# Designing a minibinder for 5-formyltetrahydrofolate cyclo-ligase

The target is 5-formyltetrahydrofolate cyclo-ligase from Lactobacillaceae.

Target sequence: MQTKSELRIQQKAALARENLMKRKREEKQLYALLFQTPEWQSADSIAVTLSMEFELNTSPIIIKAWEKNKRVLAPKIINHKMIFVEIDSNTRYQTGMLNIKEPLIDNYQAVEQLDLVIVPGLAFTVSGKRLGFGAGYYDRFLEHYAGPTISVALSTQLLDDLPTENHDQTVQRILYAK

Starting binder sequence: SPGHFTPAEQERYLIQALILLDRVDEAIRRYGLGSPEARRAIARLEAYLRALARVDPEWVRGLRAFLAGFMR

Here is the predicted structure of the unmutated complex.
């Protein structure tokens, strides 16, 4: 089995080479699957990333959440930790470390509850194993998060197996494109 | 307009950039984002990207945006 480092490099390269039309078709499938889950339907607040160009586009997820009057929280690194901060249609964004887009929030407010976390990754298995990006932010957050977790996996991101370590966190439900 | 990388060069440089990025992520995981180790790893990646940008700045702009998506 490949090491996690080797697999991360492989998966990042695969995402860079992915056919745009195929990805857009799979995105439509995945949005429909997500919006039909009981976790989504019952959630009043969701945490979701602000997708980059090569990722599954999360804008339709954010827009649908607002249409359904759900609170949307996006990740931000504060004091070397990842936290989630609420965003709305008036939220402004800044380029953070290494040109990462993040919400421009000067007065952080504590968020009482996240009803659903949409967990990103480079790869997933149908059993809920996840290959993260390597810095461990989601694994550390998920150690202390007890609520529902869902990942949406493009076909490029779905693997039969992947290496895991004792502190790696699984995702409760994997939605995958065919 | 000279200074555009061939597809074979683009592939090689992408893979090397991803290797350097993985070292950044490992340093952050092991030592923390503000650590000297993470700062050194970031500096190596940035130096590599700057060297490439002297040749093909438009391609490197796209590469930087791509790499930024994995810094979570």
């Amino acid at each position: 089995m490949q090491t996690k480092s080797e697999l991360r490099i492989q998966q990042k390269a695969a995402l860079a080479r992915e056919n745009l039309m195929k990805r857009k078709r799979e995105e439509k499938q995945l949005y429909a699957l997500l919006f039909q889950t009981p976790e989504w339907q019952s959630a009043d607040s969701i945490a979701v990333t602000l997708s980059m160009e090569f990722e599954l586009n999360t804008s339709p997820i954010i827009i649908k959440a607002w249409e359904k009057n759900k609170r949307v929280l996006a990740p931000k690194i504060i004091n070397h930790k990842m936290i989630f901060v609420e965003i709305d249609s008036n939220t402004r964004y800044q380029t953070g470390m290494l040109n990462i887009k993040e919400p421009l929030i000067d007065n952080y407010q504590a968020v009482e509850q996240l009803d659903l976390v949409i967990v990103p990754g480079l790869a997933f298995t149908v059993s809920g194993k996840r290959l993260g990006f390597g810095a461990g932010y989601y694994d550390r957050f998920l150690e202390h998060y007890a609520g529902p977790t869902i990942s949406v996996a493009l076909s490029t991101q779905l693997l039969d197996d992947l290496p895991t370590e004792n502190h790696d966190q699984t995702v409760q439900r994997i939605l995958y494109a065919k | 307009s000279p200074g555009h990388f061939t597809p074979a060069e683009q592939e090689r440089y992408l893979i090397q950039a991803l290797i350097l990025l993985d070292r950044v992520d490992e340093a952050i995981r092991r030592y923390g984002l503000g650590s000297p180790e993470a700062r050194r790893a970031i500096a190596r990646l940035e130096a590599y990207l700057r060297a490439l940008a002297r040749v093909d700045p438009e391609w490197v702009r796209g590469l930087r945006a791509f790499l930024a998506g994995f810094m979570r």

Every structure and binding outcome here is a computer prediction, not a measurement.

## 1. Positions 22 and 70

What happens when the binder has glutamate in place of Asp22 and methionine in place of Phe70? Predicted stability hardly changes, so the starting design remains the incumbent, the best so far. In helix 1, the longer Glu22 keeps the salt bridge to target Arg8 and adds one to Lys12. In the binder's tail, Met70 preserves most of phenylalanine's packing but loses target Leu122.

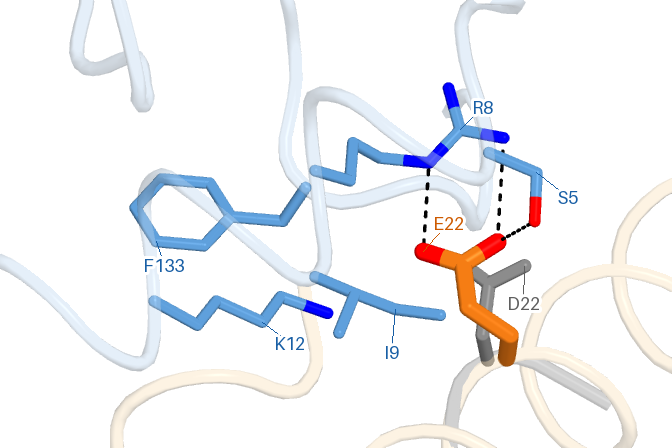
Glutamate (orange) in place of Asp22 (gray), with target Ser5, Arg8 and Lys12 (blue). Throughout, dashed lines are the polar contacts of just the one model drawn; a bond that most other predictions lack is treated as absent in the text.

## 2. Positions 22, 25 and 70

What if those same two substitutions come with alanine in place of Asp25? This mutant is predicted to stabilize the complex and becomes the incumbent. Ala25 gives up a salt bridge to target Lys12 but still rests against Gly134, while Met70 now reaches target Phe54 and hydrogen-bonds to Lys12 through the backbone. Only alanine separates this mutant from the previous one, suggesting that an acid at 25 costs more than its salt bridge repays.

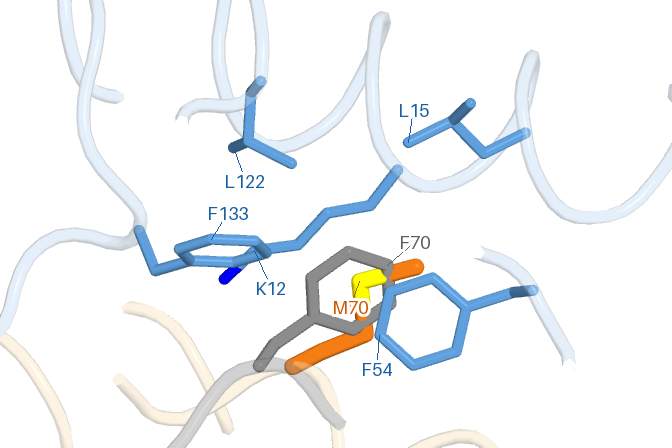
Methionine in place of Phe70, with target Lys12, Leu15, Phe54 and Phe133.

## 3. Positions 33, 42 and 43

How does the binder fare with isoleucine in place of Leu33, methionine in place of Ile42 and glutamate in place of Ala43? The complex is predicted to be about as stable, and the incumbent stays. Loop residue Ile33 meets target His80, Met97 and Leu98, just as leucine does. Neither helix 2 position holds a lasting target contact, before or after.

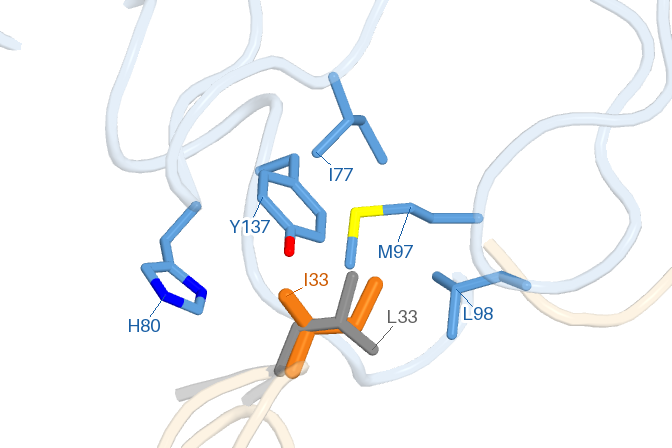
Isoleucine in place of Leu33, with target His80, Met97 and Leu98.

## 4. Positions 29, 34 and 69

What about glutamine in place of Arg29 and leucine in place of both Gly34 and Gly69? The combination is predicted to destabilize the complex severely. In the incumbent, Arg29 hydrogen-bonds to the backbone of target Gly134, and both loop glycines only graze the target. Leucines might crowd or strain these loops, but the mutant has no reliable modelled placement to show it.

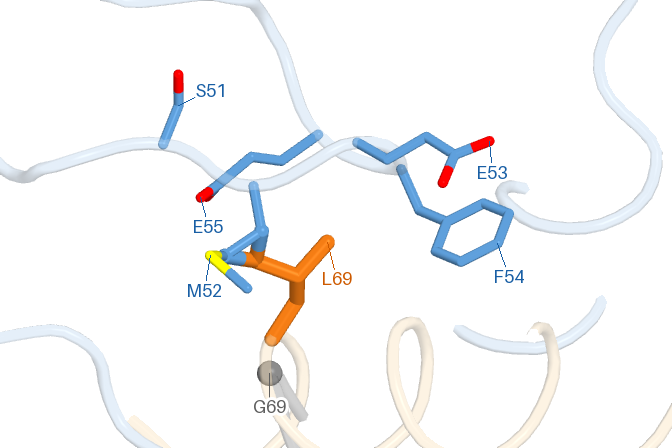
Leucine in place of Gly69, with target Met52, Phe54 and Glu55.

## 5. Positions 11, 22, 26 and 70

What follows from phenylalanine in place of Glu11, tyrosine in place of both Glu22 and Glu26, and tryptophan in place of Met70? Strong destabilization is predicted. How this mutant would sit is uncertain, but uncharged rings cannot reproduce the salt bridges from Glu11 and Glu22 to target Arg17 and Arg8, which may contribute.

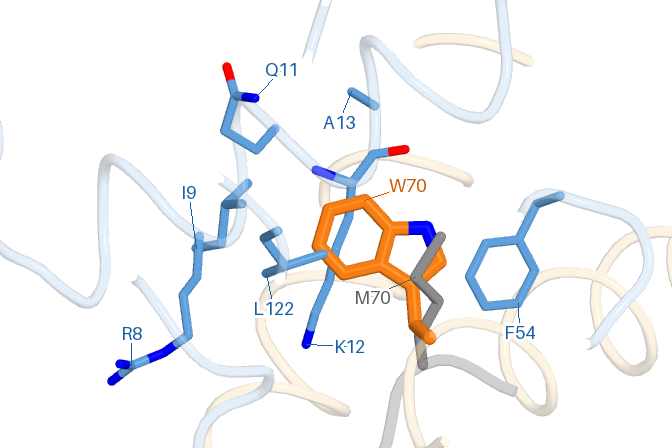
Tryptophan in place of Met70, laid onto the incumbent's pose, with target Lys12, Phe54 and Leu122.

## 6. Positions 11, 19 and 26

And with alanine in place of Glu11, threonine in place of Ile19 and arginine in place of Glu26? These helix 1 substitutions are predicted to destabilize the complex. Ala11 loses the salt bridge to target Arg17, Thr19 brushes target Ile9 as isoleucine does, and Arg26 loses a faint contact with target Gly134. The missing bridge is a plausible cause, though it is not tested alone.

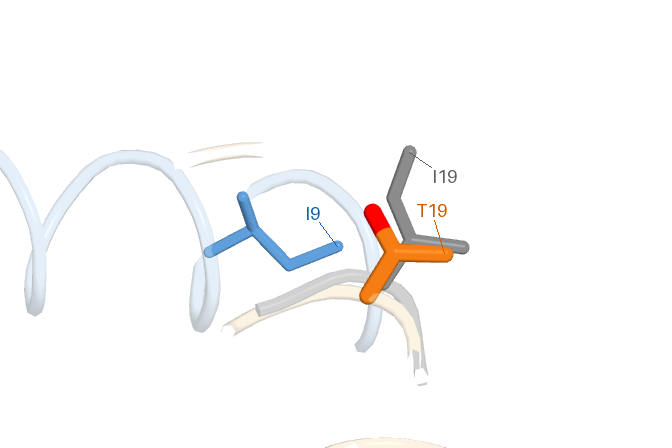
Threonine in place of Ile19, with target Ile9.

## 7. Positions 29, 33, 65 and 69

What comes of leucine in place of Arg29, serine in place of Leu33, methionine in place of Ala65 and tryptophan in place of Gly69? They are predicted to destabilize the complex greatly, and no trustworthy arrangement emerges. Serine may be too small and polar to replace leucine against target Met97 and Leu98, and tryptophan may lack room beside target Phe54.

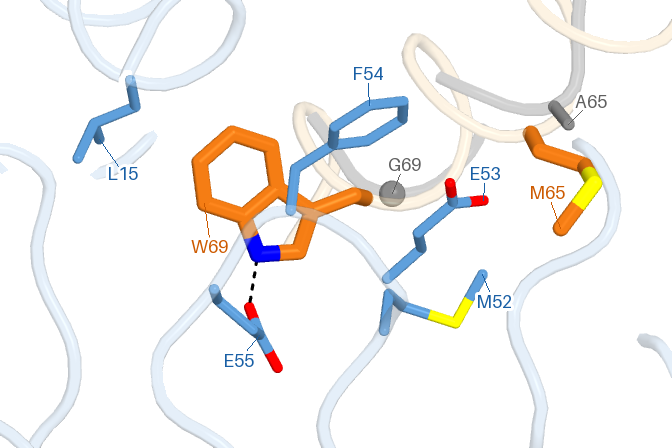
Tryptophan in place of Gly69 and methionine in place of Ala65, with target Leu15, Met52 and Phe54.

## 8. Positions 25, 33, 69 and 72

How about tyrosine in place of Ala25, with valine in place of Leu33, Gly69 and Arg72? This mutant is predicted to destabilize the complex. Tyr25 spreads over target Phe133 to Ala135, and Val69 meets target Met52. However, the shorter Val33 only skims its patch, and Val72 cannot keep the salt bridge to target Glu55. These losses may outweigh the added packing.

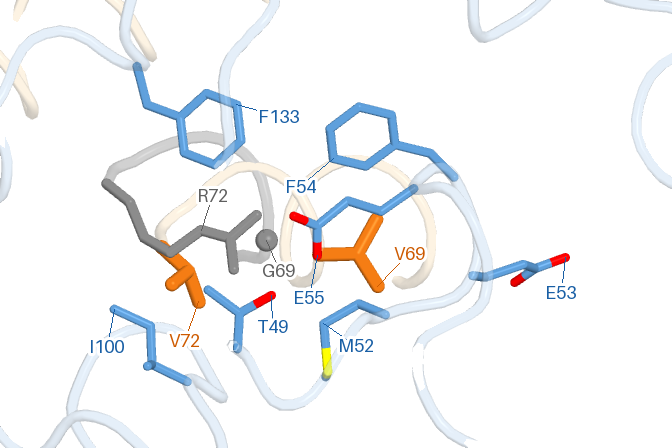
Valine in place of Arg72 and Gly69, with target Met52, Glu55 and Ile100.

## 9. Positions 29, 66 and 69

What is the effect of leucine in place of Arg29 and tyrosine in place of both Phe66 and Gly69? Predicted stability falls sharply. In helix 3, Tyr66 adds hydrogen bonds to the backbone of target Lys12 and Ala16, while Leu29 loses arginine's bond to target Gly134. Tyr69 lies against target Glu55. These contacts do not readily explain so large a drop.

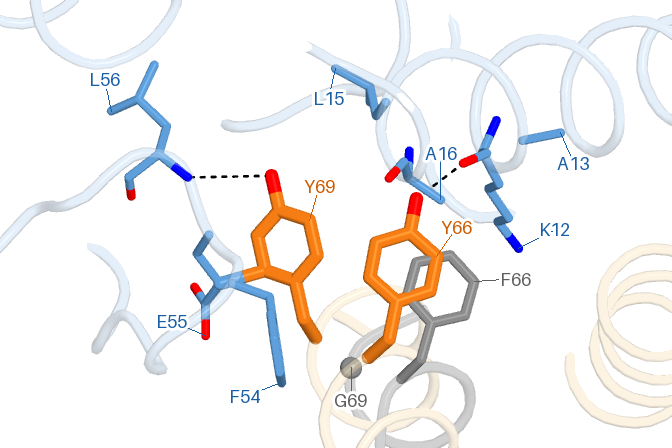
Tyrosine in place of Phe66 and Gly69, with target Lys12, Ala16, Phe54 and Glu55.

## 10. Positions 11, 18, 25 and 69

What if the binder carries proline in place of Glu11, phenylalanine in place of Leu18, leucine in place of Ala25 and tyrosine in place of Gly69? The set is predicted to destabilize the complex heavily, leaving its geometry unresolved. Proline removes the acid that pairs with target Arg17 and could distort helix 1, while the other substitutions add bulk that may not fit.

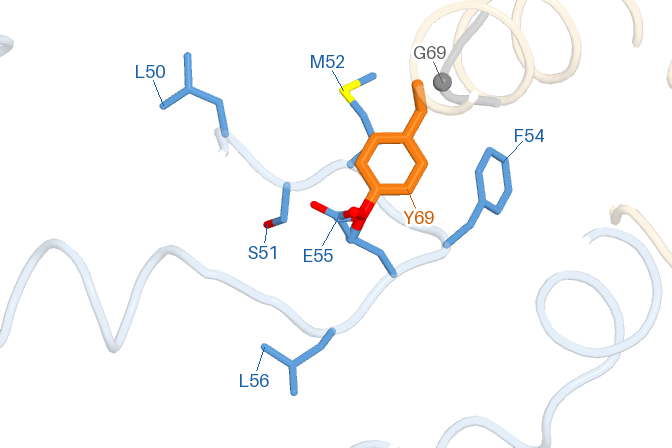
Tyrosine in place of Gly69, with target Met52, Phe54 and Glu55.

## 11. Positions 25 and 29

What do serine in place of Ala25 and aspartate in place of Arg29 do? Together they are predicted to stabilize the complex, and both are carried forward. Ser25 stays against target Gly134 and adds a hydrogen bond to the backbone of Phe133. Asp29 gives up arginine's hydrogen bond, but removes a positive charge near target Arg8 and forms a salt bridge with target Arg140. Either substitution, or both, could account for the gain.

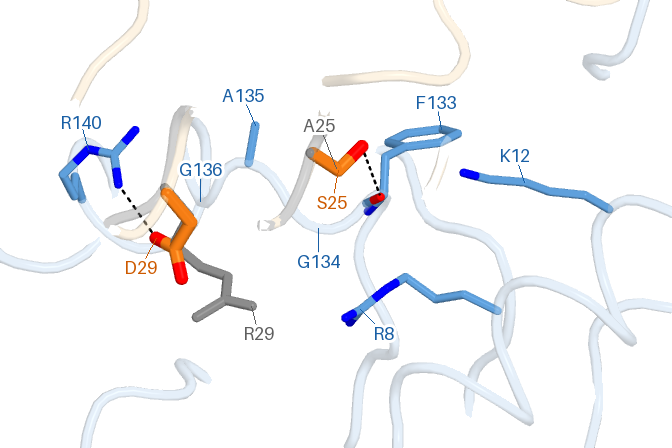
Aspartate in place of Arg29 and serine in place of Ala25, with target Arg8, Phe133 and Arg140.

## 12. Positions 22, 70 and 72

How does the complex respond to phenylalanine in place of Glu22, isoleucine in place of Met70 and glutamate in place of Arg72? It is predicted to be much less stable. The salt bridges from these positions to target Arg8 and Glu55 vanish, and the binder is modelled elsewhere, with Phe22 against target Trp66 and Ile70 against target Pro60. The lost charge pairs may help set its position.

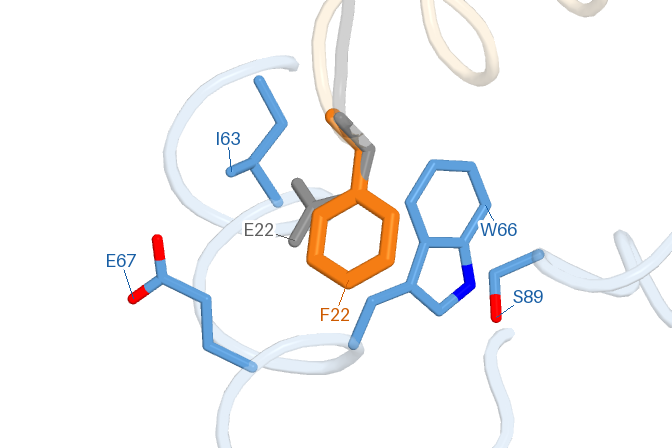
Phenylalanine in place of Glu22, with the old binder laid onto the new pose beside target Trp66, Glu67 and Ser89.

## 13. Positions 22, 26, 33 and 70

What about threonine in place of Glu22, leucine in place of Glu26, tryptophan in place of Leu33 and valine in place of Met70? These are predicted to destabilize the complex severely, with no dependable structure to inspect. In the incumbent, both glutamates hydrogen-bond to target Ser5 and Glu22 pairs with target Arg8, so losing that polar network may be part of the cost.

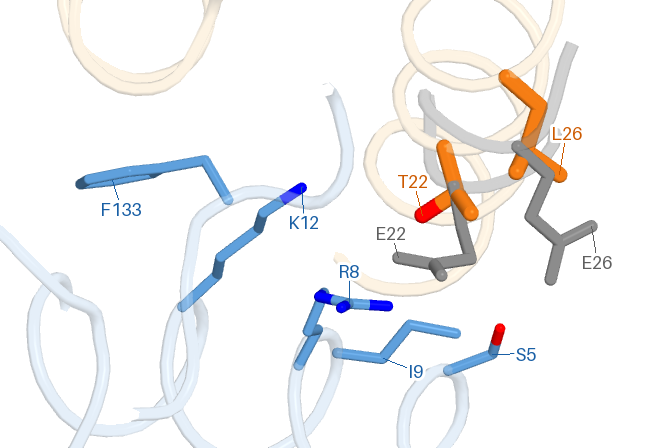
Threonine in place of Glu22 and leucine in place of Glu26, with target Ser5, Arg8 and Ile9.

## 14. Positions 15, 33, 42 and 71

What results from tyrosine in place of Ile15, isoleucine in place of Leu33, methionine in place of Ile42 and valine in place of Met71? The mutant is predicted to stabilize the complex and takes over as incumbent. Where Ile15 only grazes target Ala13, the larger Tyr15 lies against target Ile9. Ile33 and Val71 keep their predecessors' partners, and Met42 has no steady one. The substitutions at 33 and 42 also appear in the neutral third mutant, which hints at Tyr15 or Val71 without isolating either.

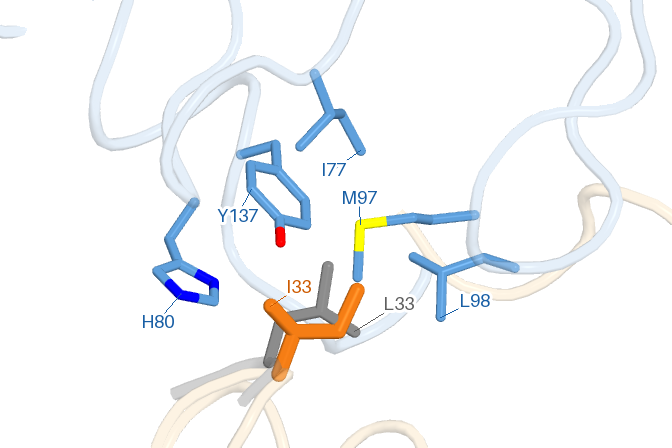
Isoleucine in place of Leu33, with target His80, Met97, Leu98 and Tyr137.

## 15. Positions 15, 70 and 71

And with glutamate in place of Tyr15, tryptophan in place of Met70 and threonine in place of Val71? A large destabilization is predicted, and the binder cannot be placed reliably. Polar side chains replace those touching target Ile9 and Leu98, which may weaken hydrophobic packing. Tryptophan may also be too large for a spot that accepts methionine or phenylalanine.

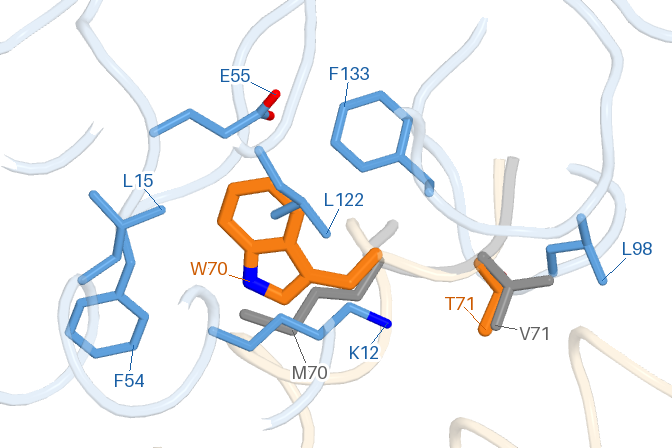
Tryptophan in place of Met70 and threonine in place of Val71, with target Lys12, Phe54 and Leu98.

## 16. Positions 22 and 34

What happens with isoleucine in place of Glu22 and glutamine in place of Gly34? The pair is predicted to destabilize the complex greatly, and its contacts are uncertain. Every mutant lacking an acid at 22 fares similarly, suggesting that the bridge to target Arg8 matters, though losing the loop glycine near target His80 could also contribute.

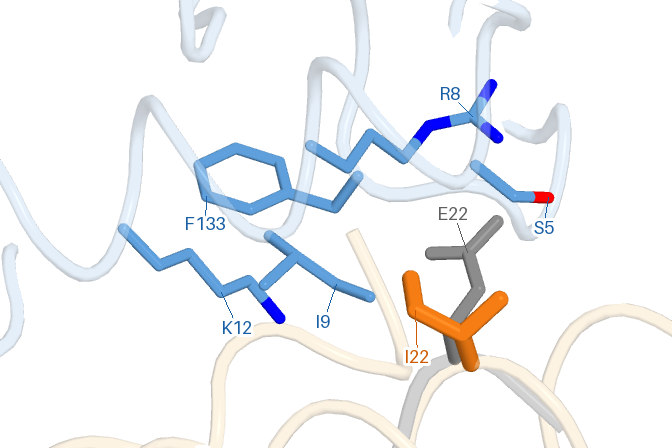
Isoleucine in place of Glu22, with target Ser5, Arg8 and Ile9.

## The resulting design

Mutant 14 is the best overall, with a confidently modelled interface and a complex predicted to be far more stable than at the start. It carries Tyr15, Glu22, Ser25, Asp29, Ile33, Met42, Met70 and Val71.

Final binder sequence: SPGHFTPAEQERYLYQALILLERVSEAIDRYGIGSPEARRAMARLEAYLRALARVDPEWVRGLRAFLAGMVR

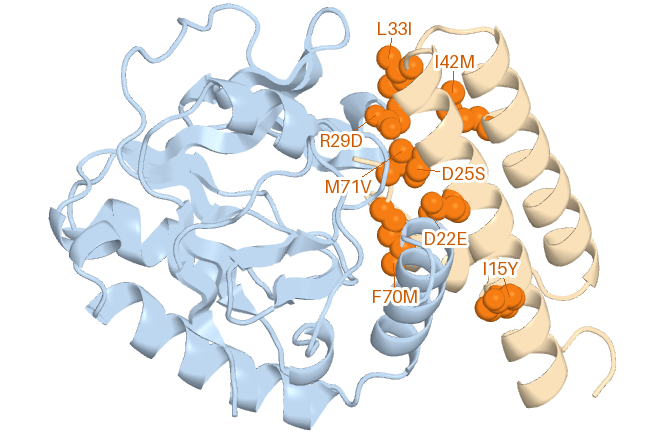
The final complex, with the target pale blue, the binder pale orange and side chains that differ from the start as orange spheres.

The predictions favor a helix 1 that offers acids to the target's arginines: Glu11 to Arg17, Glu22 to Arg8 and Asp29 to Arg140. They also favor a small, uncharged residue at binder position 25, against target Gly134. Hydrophobic packing comes from Tyr15 on target Ile9, Leu18 on target Lys12 and Ala13, leucine or isoleucine at 33 on target Met97 and Leu98, and Phe66 and Met70 on target Phe54. At the binder's tip, Val71 meets target Leu98 and Arg72 pairs with target Glu55.

The predictions disfavor removing the binder's charges at 11, 22 or 72, putting tryptophan at 70, and replacing Gly34 or Gly69, although each of these warnings rests on mutants with more than one substitution.